User: An arginine on one helix of my target, a DUF2505 domain-containing protein from an unclassified Rhodococcus, meets a run of aromatic side chains in my nanobody's CDR3.

Target: MPKSFATTIELEHDLEAVHAALTDEAYWQFRLRESASAEVTIESPGPGALSVKVVETTDPEKFPAVVRAVVRGPMKIERTDSWGPLVDSRAKGQFGGRSNAIPVTIKGTFVLRGTNSGCAIDVEGSVKVKIPLVGGQIESLAKQMVMQMIERDGGEIHDWLTR

Starting nanobody: EVQLQASGGGFVQPGGSLRLSCAASGYDSRTYRMGWFRQAPGKEREFVSAIYGPYTDHTYYADSVKGRFTISRDNSKNTVYLQMNSLRAEDTATYYCAPLNYVFFFFVPDSDDYWGQGTQVTVSS

The predicted pose of the binder on its target:
Amino acid sequence: MPKSFATTIELEHDLEAVHAALTDEAYWQFRLRESASAEVTIESPGPGALSVKVVETTDPEKFPAVVRAVVRGPMKIERTDSWGPLVDSRAKGQFGGRSNAIPVTIKGTFVLRGTNSGCAIDVEGSVKVKIPLVGGQIESLAKQMVMQMIERDGGEIHDWLTR
Amino acid sequence: EVQLQASGGGFVQPGGSLRLSCAASGYDSRTYRMGWFRQAPGKEREFVSAIYGPYTDHTYYADSVKGRFTISRDNSKNTVYLQMNSLRAEDTATYYCAPLNYVFFFFVPDSDDYWGQGTQVTVSS
């Protein structure tokens, strides 16, 4: 069974401003400004929409032993994000993750909605790793890393809007 | 070049408290993303806690320390703190601080060159 996760990012910023950031190429360049190895592809599939693909090469030696035991050579990690237009005070998005080094599948959805104090992004997703014996340990680690990344995403939106 | 100095370790009985400090020399954008790690003898280094964001302190904790440890920082002193409460024997380790980097949009240590000597925490009756 894939490991599921859910969380909500609360933001004290206007719904329209947050959506504009998420669908702005400049925000994604800002967000990725400190990753020297990232290769970024950004496309706009329509008005008020954006798709982003990031491929990052990293050293498996930075990861716990259970990951290092199953990885051969440099790790490439791919993340995809997409956001649709703002319709009826809501916007939908999707994200995905995979790697050449580990048979991992990460996928999920975003819903951006208004709140009394600004807006929120509801996140739901799952992680699956197809490795006998140790796959569950790697799934748990990957889930922790995705949850940390999602919390950081909220911080990056805030930083962009207050720069 | 950022230089990090972890301090505040010591000997404490179970249930006790300690406050660790990580002072950074210089100003560098990497200091807004800091993490605590620990290594017990014969075990690999493990993540403990992180603080990130130049405007709002965003924090994250390993499950083993949630509710007992609190990470914070004082930007006026360029220092990150780890308040450790309800200490257990299992918390015995050398504690290290390090800047974090982006990997697949998550935090890992930026470089192995920042570990320094760490500060020893020993929890024993």

How should I read the comparisons?

Reply: That arginine is the target's Arg152, with each chain numbered sequentially rather than by an antibody scheme. All structures and binding changes here are computed, not measured at the bench. Each variant is built on the best design so far, the reference, and compared with it.

User: Is the His58→Tyr variant worth pursuing for binding?

Reply: No, it is predicted to bind far worse. His58, in CDR2, rests against the target's helical Gly155. Tyrosine is larger and may not fit in this setting, but the variant has no reliable pose to confirm that.

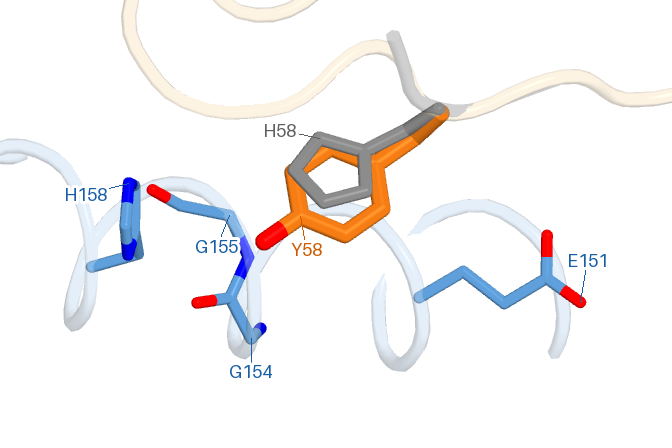
His58→Tyr overlaid on the earlier pose near target Gly155 and His158, with the old side chain gray, the new one orange and target residues blue. In every panel, a dashed line is a polar contact in that particular model; some don't hold up in repeat predictions, and the text doesn't count them.

User: Does Gly53→Glu + Thr59→His + Phe104→Tyr bind less well than the reference?

Reply: Yes, far less well in the prediction. CDR2's Gly53 and Thr59 only graze the target, while CDR3's Phe104 lies against target Arg79. A new glutamate could repel the nearby target Asp159, but without a dependable pose no single substitution can be blamed.

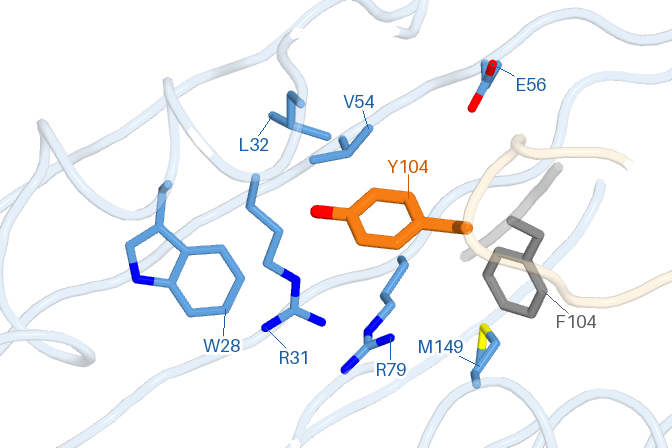
Phe104→Tyr with target Trp28, Leu32, Val54 and Arg79.

User: Would Arg33→Val + Val103→Leu + Asp112→Tyr be preferred for engaging the target?

Reply: Yes, it is predicted to bind better and becomes the reference. In CDR3, Leu103 settles against target Glu56 and Thr58, which valine hardly reaches, and its backbone hydrogen-bonds to target Arg152. Tyr112 covers target Lys62, Phe63 and Pro64, where aspartate has no lasting contact. Together, these gains plausibly outweigh losing the salt bridge from CDR1's Arg33 to target Glu34.

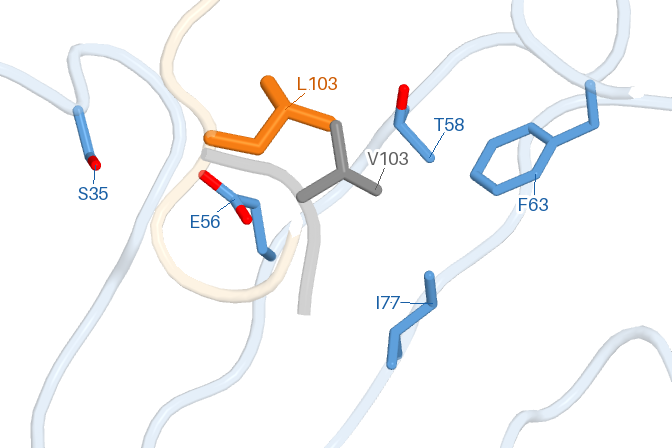
Val103→Leu beside target Glu56, Thr58 and Phe63.

User: Does Ser29→Leu + Tyr52→Lys + His58→Tyr tend to improve or spoil binding?

Reply: It improves predicted binding, and all three substitutions carry forward. In CDR2, Lys52 trades a hydrogen bond to target Arg33 for salt bridges with target Glu156 and Asp159, despite that arginine's like charge. Tyr58 gives up histidine's hydrogen bonds but lies over target Gly154, Gly155 and His158, where the glycines leave room for a ring. CDR1's position 29 stays off the interface. Since His58→Tyr alone fares badly in the starting design, its effect seems to depend on its surroundings.

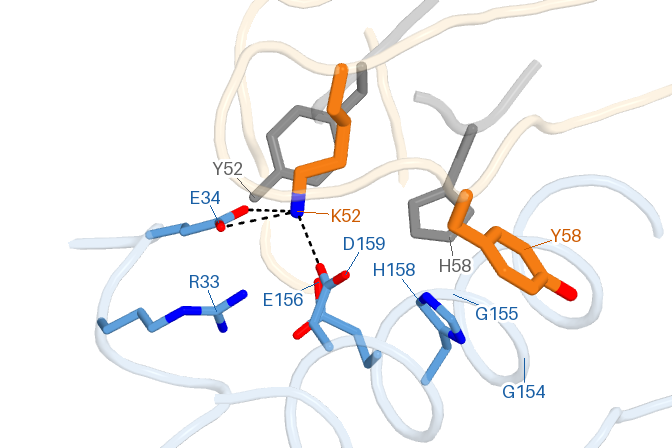
His58→Tyr and Tyr52→Lys with target Gly155, Glu156, His158 and Asp159.

User: Is Tyr58→Asn + Phe104→Met + Phe106→Leu an upgrade or a downgrade?

Reply: A large predicted downgrade, with no trustworthy pose. In the reference, Phe104 occupies a pocket formed by target Trp28, Arg31, Leu32, Ala38, Val40 and Val54, while Phe106 meets target Phe63, Ile77, Met145 and Met149. Methionine and leucine remain hydrophobic but may fill those spaces poorly, and the ring at 58 disappears too.

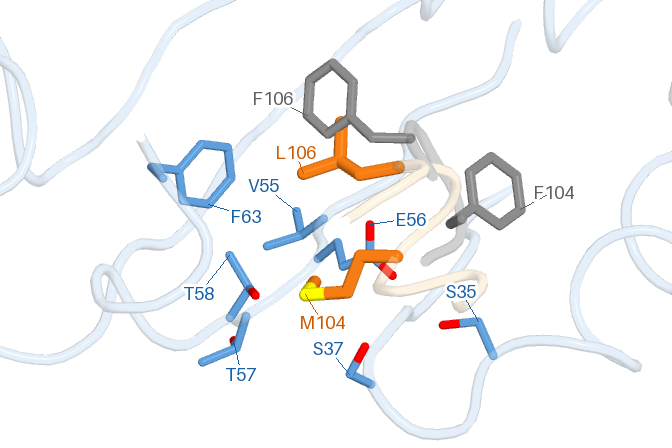
Phe104→Met and Phe106→Leu overlaid on the earlier pose near target Glu56, Thr58 and Phe63.

User: So if I introduce Tyr102→Pro + Phe107→Pro, does binding go down?

Reply: Yes, predicted binding drops steeply and the pose is uncertain. In the reference's CDR3, Tyr102 touches target Glu34, while Phe107 leans on target Arg152 and hydrogen-bonds through its backbone to target Gln148. Proline lacks both an aromatic ring and a backbone NH, which could matter at 107, though this pair cannot separate the positions.

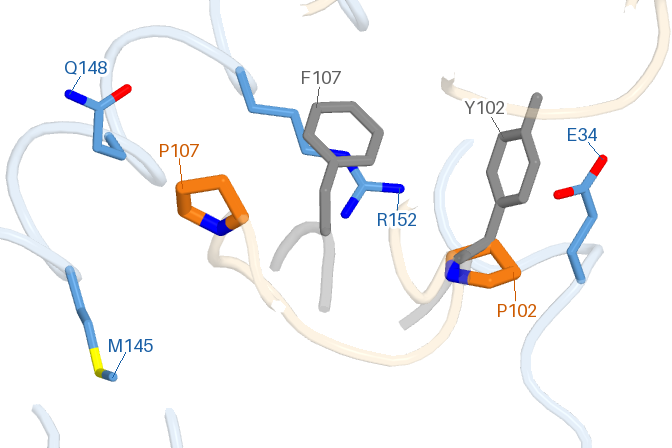
Tyr102→Pro and Phe107→Pro with target Glu34, Gln148 and Arg152.

User: Is Phe104→Gln + Tyr112→Phe worth pursuing?

Reply: No, binding is expected to be much weaker, and no convincing pose emerges. Glutamine offers a polar amide to Phe104's largely hydrophobic pocket, whereas Phe112 keeps the ring that covers target Lys62 through Pro64. Position 104 is therefore the likelier cause, by inference only.

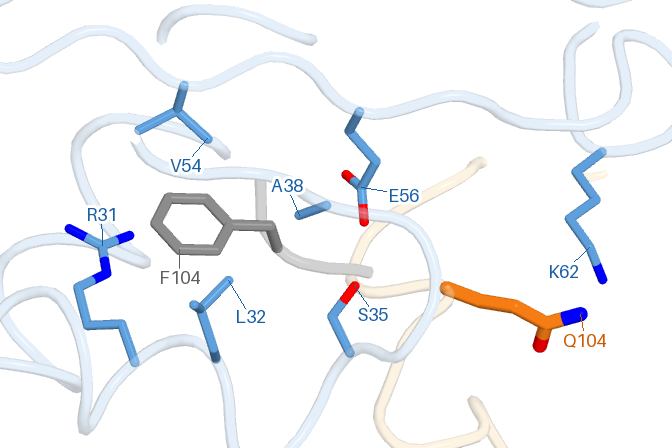
Phe104→Gln overlaid on the earlier pose near target Arg31, Leu32, Ala38 and Val54.

User: Does Thr56→Ser + Phe105→Trp + Phe106→Tyr bind less well than the reference?

Reply: Yes, far less well by prediction, with the pose unresolved. Serine keeps the hydroxyl suited to CDR2 Thr56's hydrogen bond with target Asp159. Phe105, however, sits among target Val54, Glu56, Ile77, Arg79 and Met149, where tryptophan may be too bulky, and Tyr106 adds a hydroxyl to greasy surroundings.

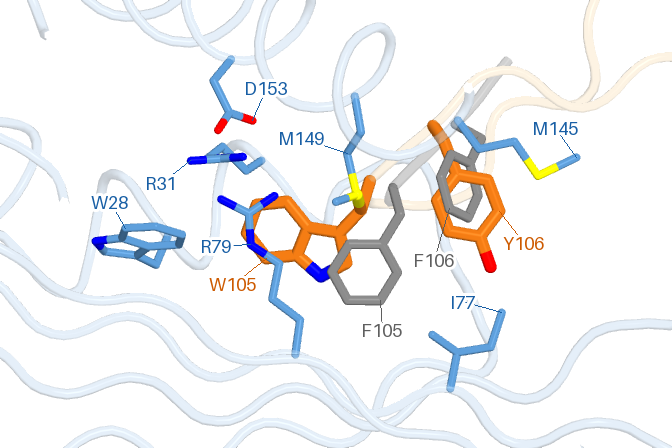
Phe106→Tyr and Phe105→Trp with target Ile77, Arg79, Met145 and Met149.

User: Would Tyr58→Phe + Leu103→His + Phe106→Leu be preferred?

Reply: No, the reference is predicted to bind far better, and the variant cannot be placed with confidence. Position 58 loses just a hydroxyl, but histidine makes Leu103's contact with target Glu56 more polar, and Leu106 removes a ring from beside the target's methionines. Any of them could contribute.

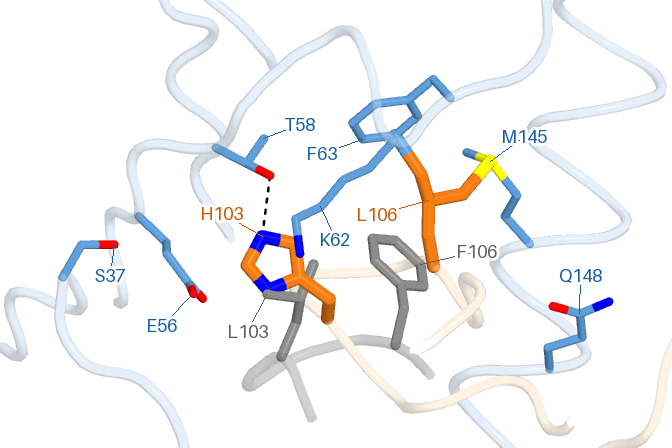
Phe106→Leu and Leu103→His near target Glu56, Thr58, Phe63 and Met145.

User: Does Tyr102→His + Phe107→Tyr tend to improve or spoil binding?

Reply: It tends to spoil predicted binding. His102 adds a hydrogen bond to target Glu34, but Tyr107, while still against target Arg152, loses the backbone bond to target Gln148. The binder's Thr56, Asp57 and Tyr60 also lose their hold on the target helix, suggesting that one new bond cannot offset a wider loosening.

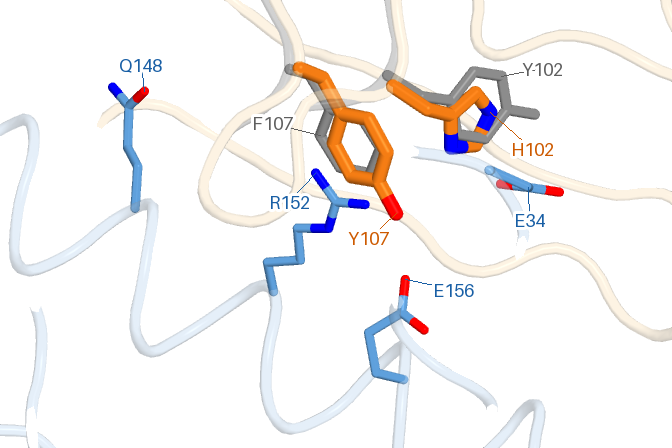
Tyr102→His and Phe107→Tyr with target Glu34, Gln148 and Arg152.

User: Is Leu103→Asn an upgrade or a downgrade?

Reply: A large downgrade in computed binding, leaving no credible pose. Leu103 packs against target Glu56, and its backbone bonds to target Arg152. Asparagine is similar in size but polar, so this single substitution suggests that nonpolar packing matters here, even beside an acidic residue.

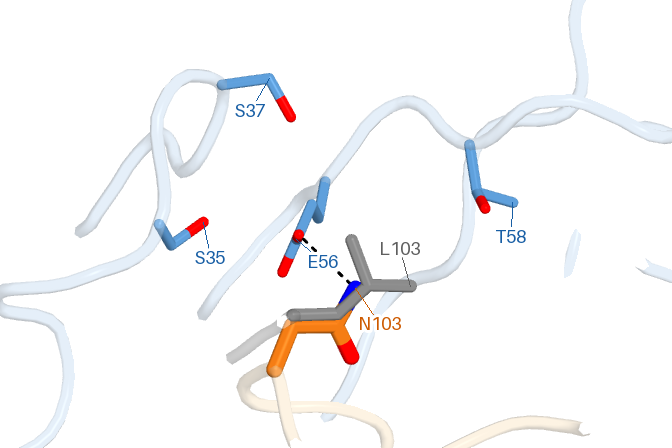
Leu103→Asn near target Ser35, Ser37, Glu56 and Thr58.

User: If I introduce Asp57→Phe + Tyr102→Trp + Asp113→Tyr, does binding go down?

Reply: Yes, it falls sharply in the prediction, and the pose is in doubt. CDR2's Asp57 hydrogen-bonds to target His158, and CDR3's Asp113 forms a salt bridge with target Arg68. Aromatic rings cannot reproduce those carboxylate interactions, and Trp102 adds bulk beside target Glu34. Their separate costs are unknown.

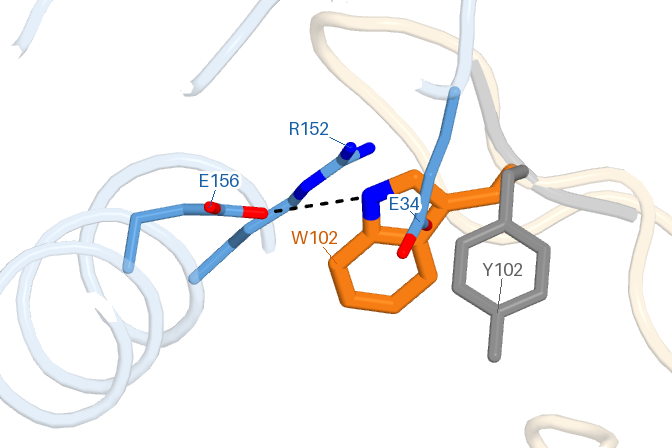
Tyr102→Trp with target Glu34, Arg152 and Glu156.

User: Is Thr56→Ser + Tyr102→Pro worth pursuing?

Reply: Yes, it is predicted to bind better and takes over as the reference. Ser56 keeps the bond to target Asp159, and Pro102 still touches target Glu34. New backbone hydrogen bonds link Phe104 to target Arg31 and Tyr112 to target Glu61, so proline may help shape the loop. The earlier losses involving these substitutions probably reflect their partners.

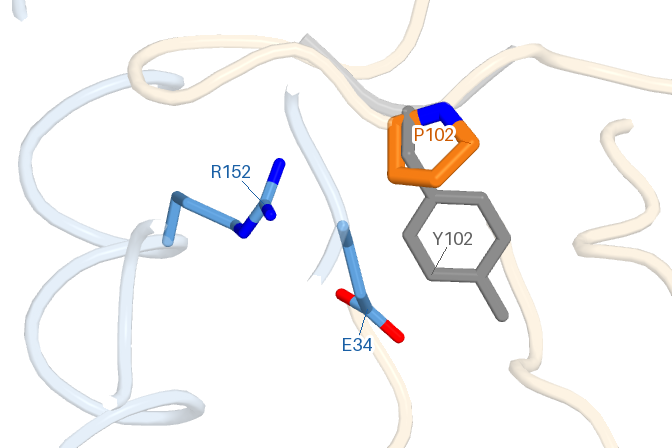
Tyr102→Pro beside target Glu34 and Arg152.

User: Does Tyr58→Leu bind less well than the reference?

Reply: Yes, modelled binding is far weaker. The pose shifts, and leucine touches target Glu151 instead of Gly154, Gly155 and His158. The binder's Ser56 and Asp57 lose their hydrogen bonds, and its Tyr60 leaves target Gly155. A flat ring seems to seat CDR2 on this helix better than a branched chain.

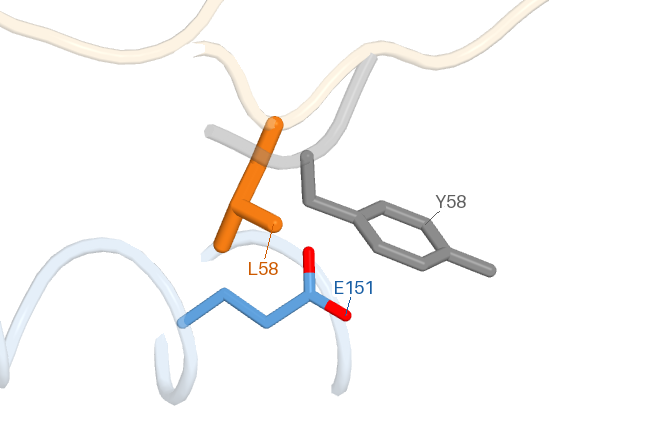
Tyr58→Leu near target Glu151, with the old binder overlaid on the new pose.

User: Would Asp110→Asn be preferred?

Reply: Yes, it is expected to bind better and becomes the reference. CDR3's Asp110 forms a salt bridge with target Lys62, whereas asparagine only brushes Lys62 and Glu61. Phe106's backbone bond to target Arg152 also goes. Removing a negative charge near target Glu61 might help, but the contacts do not explain the gain.

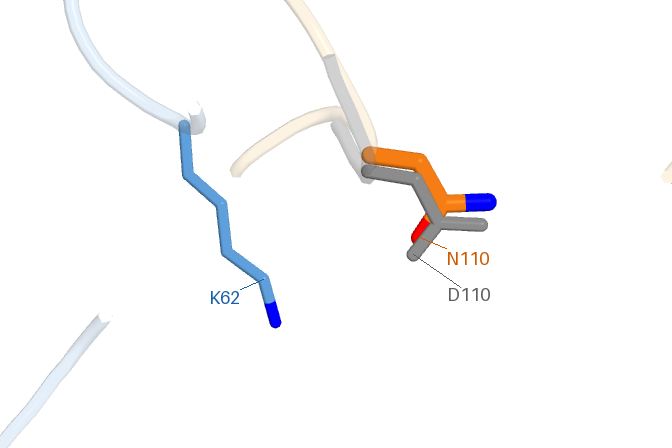
Asp110→Asn beside target Lys62.

User: Does Phe104→Leu tend to improve or spoil binding?

Reply: It spoils predicted binding severely. Leucine still reaches target Leu32 and Val54 but loses target Trp28, Arg31, Ala38 and Val40, and neighboring Phe105 lets go of target Glu56. Backbone bonds regained by Phe106 and Phe107 do not compensate. Hydrophobicity alone appears insufficient without the ring's reach.

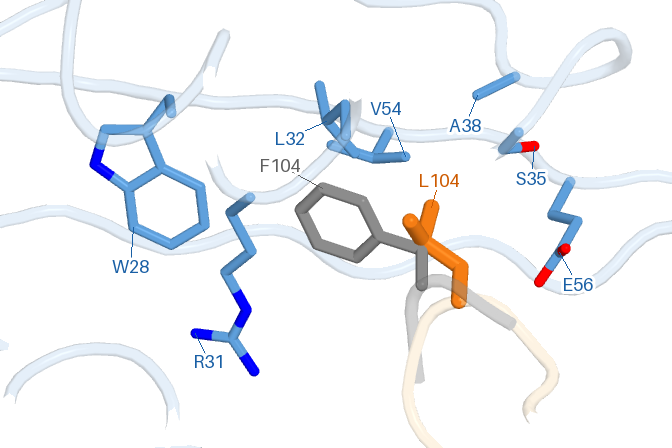
Phe104→Leu with target Trp28, Arg31, Leu32, Ala38 and Val54.

User: Is Phe105→Trp + Pro109→Glu + Ser111→Asp an upgrade or a downgrade?

Reply: A large predicted downgrade, without a reliable pose. Tryptophan may crowd Phe105's site around target Arg79 and Met149. CDR3's Pro109 and Ser111 only skim target Lys62 and Glu61, but their replacements free the backbone and add negative charge near that glutamate. The causes cannot be separated.

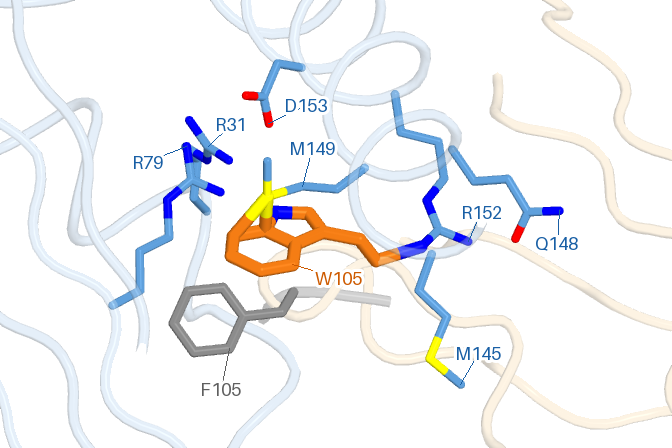
Phe105→Trp with target Arg79, Met149 and Arg152.

User: Which design comes out best overall?

Reply: The Asp110→Asn variant, which has a confidently modelled interface and is predicted to bind far better than the start. It carries Ser29→Leu + Arg33→Val + Tyr52→Lys + Thr56→Ser + His58→Tyr + Tyr102→Pro + Val103→Leu + Asp110→Asn + Asp112→Tyr.

Its sequence: EVQLQASGGGFVQPGGSLRLSCAASGYDLRTYVMGWFRQAPGKEREFVSAIKGPYSDYTYYADSVKGRFTISRDNSKNTVYLQMNSLRAEDTATYYCAPLNPLFFFFVPNSYDYWGQGTQVTVSS

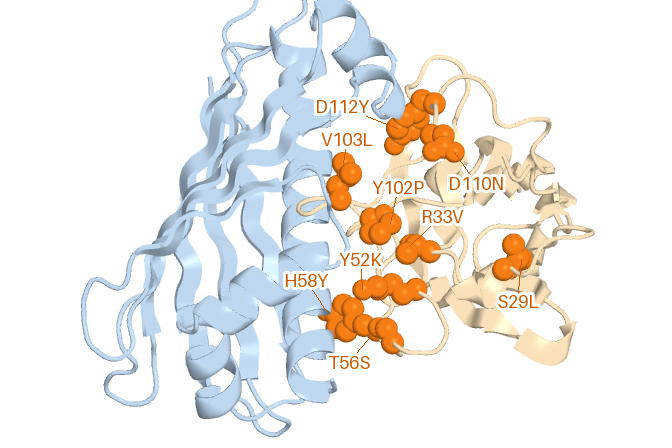
The final complex, with the target pale blue, the binder pale orange and side chains that differ from the start as orange spheres.

User: What does this target want from a binder?

Reply: The predictions favor a hydrophobic CDR3 core, with leucine at 103 and phenylalanine at 104 filling the pocket by target Trp28. They also favor keeping phenylalanines at 105 to 107, against target Ile77, Met149 and Arg152, although those change only in combinations. Proline suits 102, tyrosine at 112 covers target Lys62 through Pro64, and neutral asparagine is preferred to aspartate at 110.

In CDR2, the favored arrangement pairs Tyr58, over the target's helical glycines, with Lys52 facing target Glu156 and Asp159, a small hydroxyl at 56, and Asp57 bonding to target His158.

The predictions argue most directly against asparagine at 103 and leucine at 58 or 104. Variants that enlarge, shrink or add polarity to the core phenylalanines all fare worse, and an extra hydrogen bond or salt bridge does not by itself promise stronger predicted binding.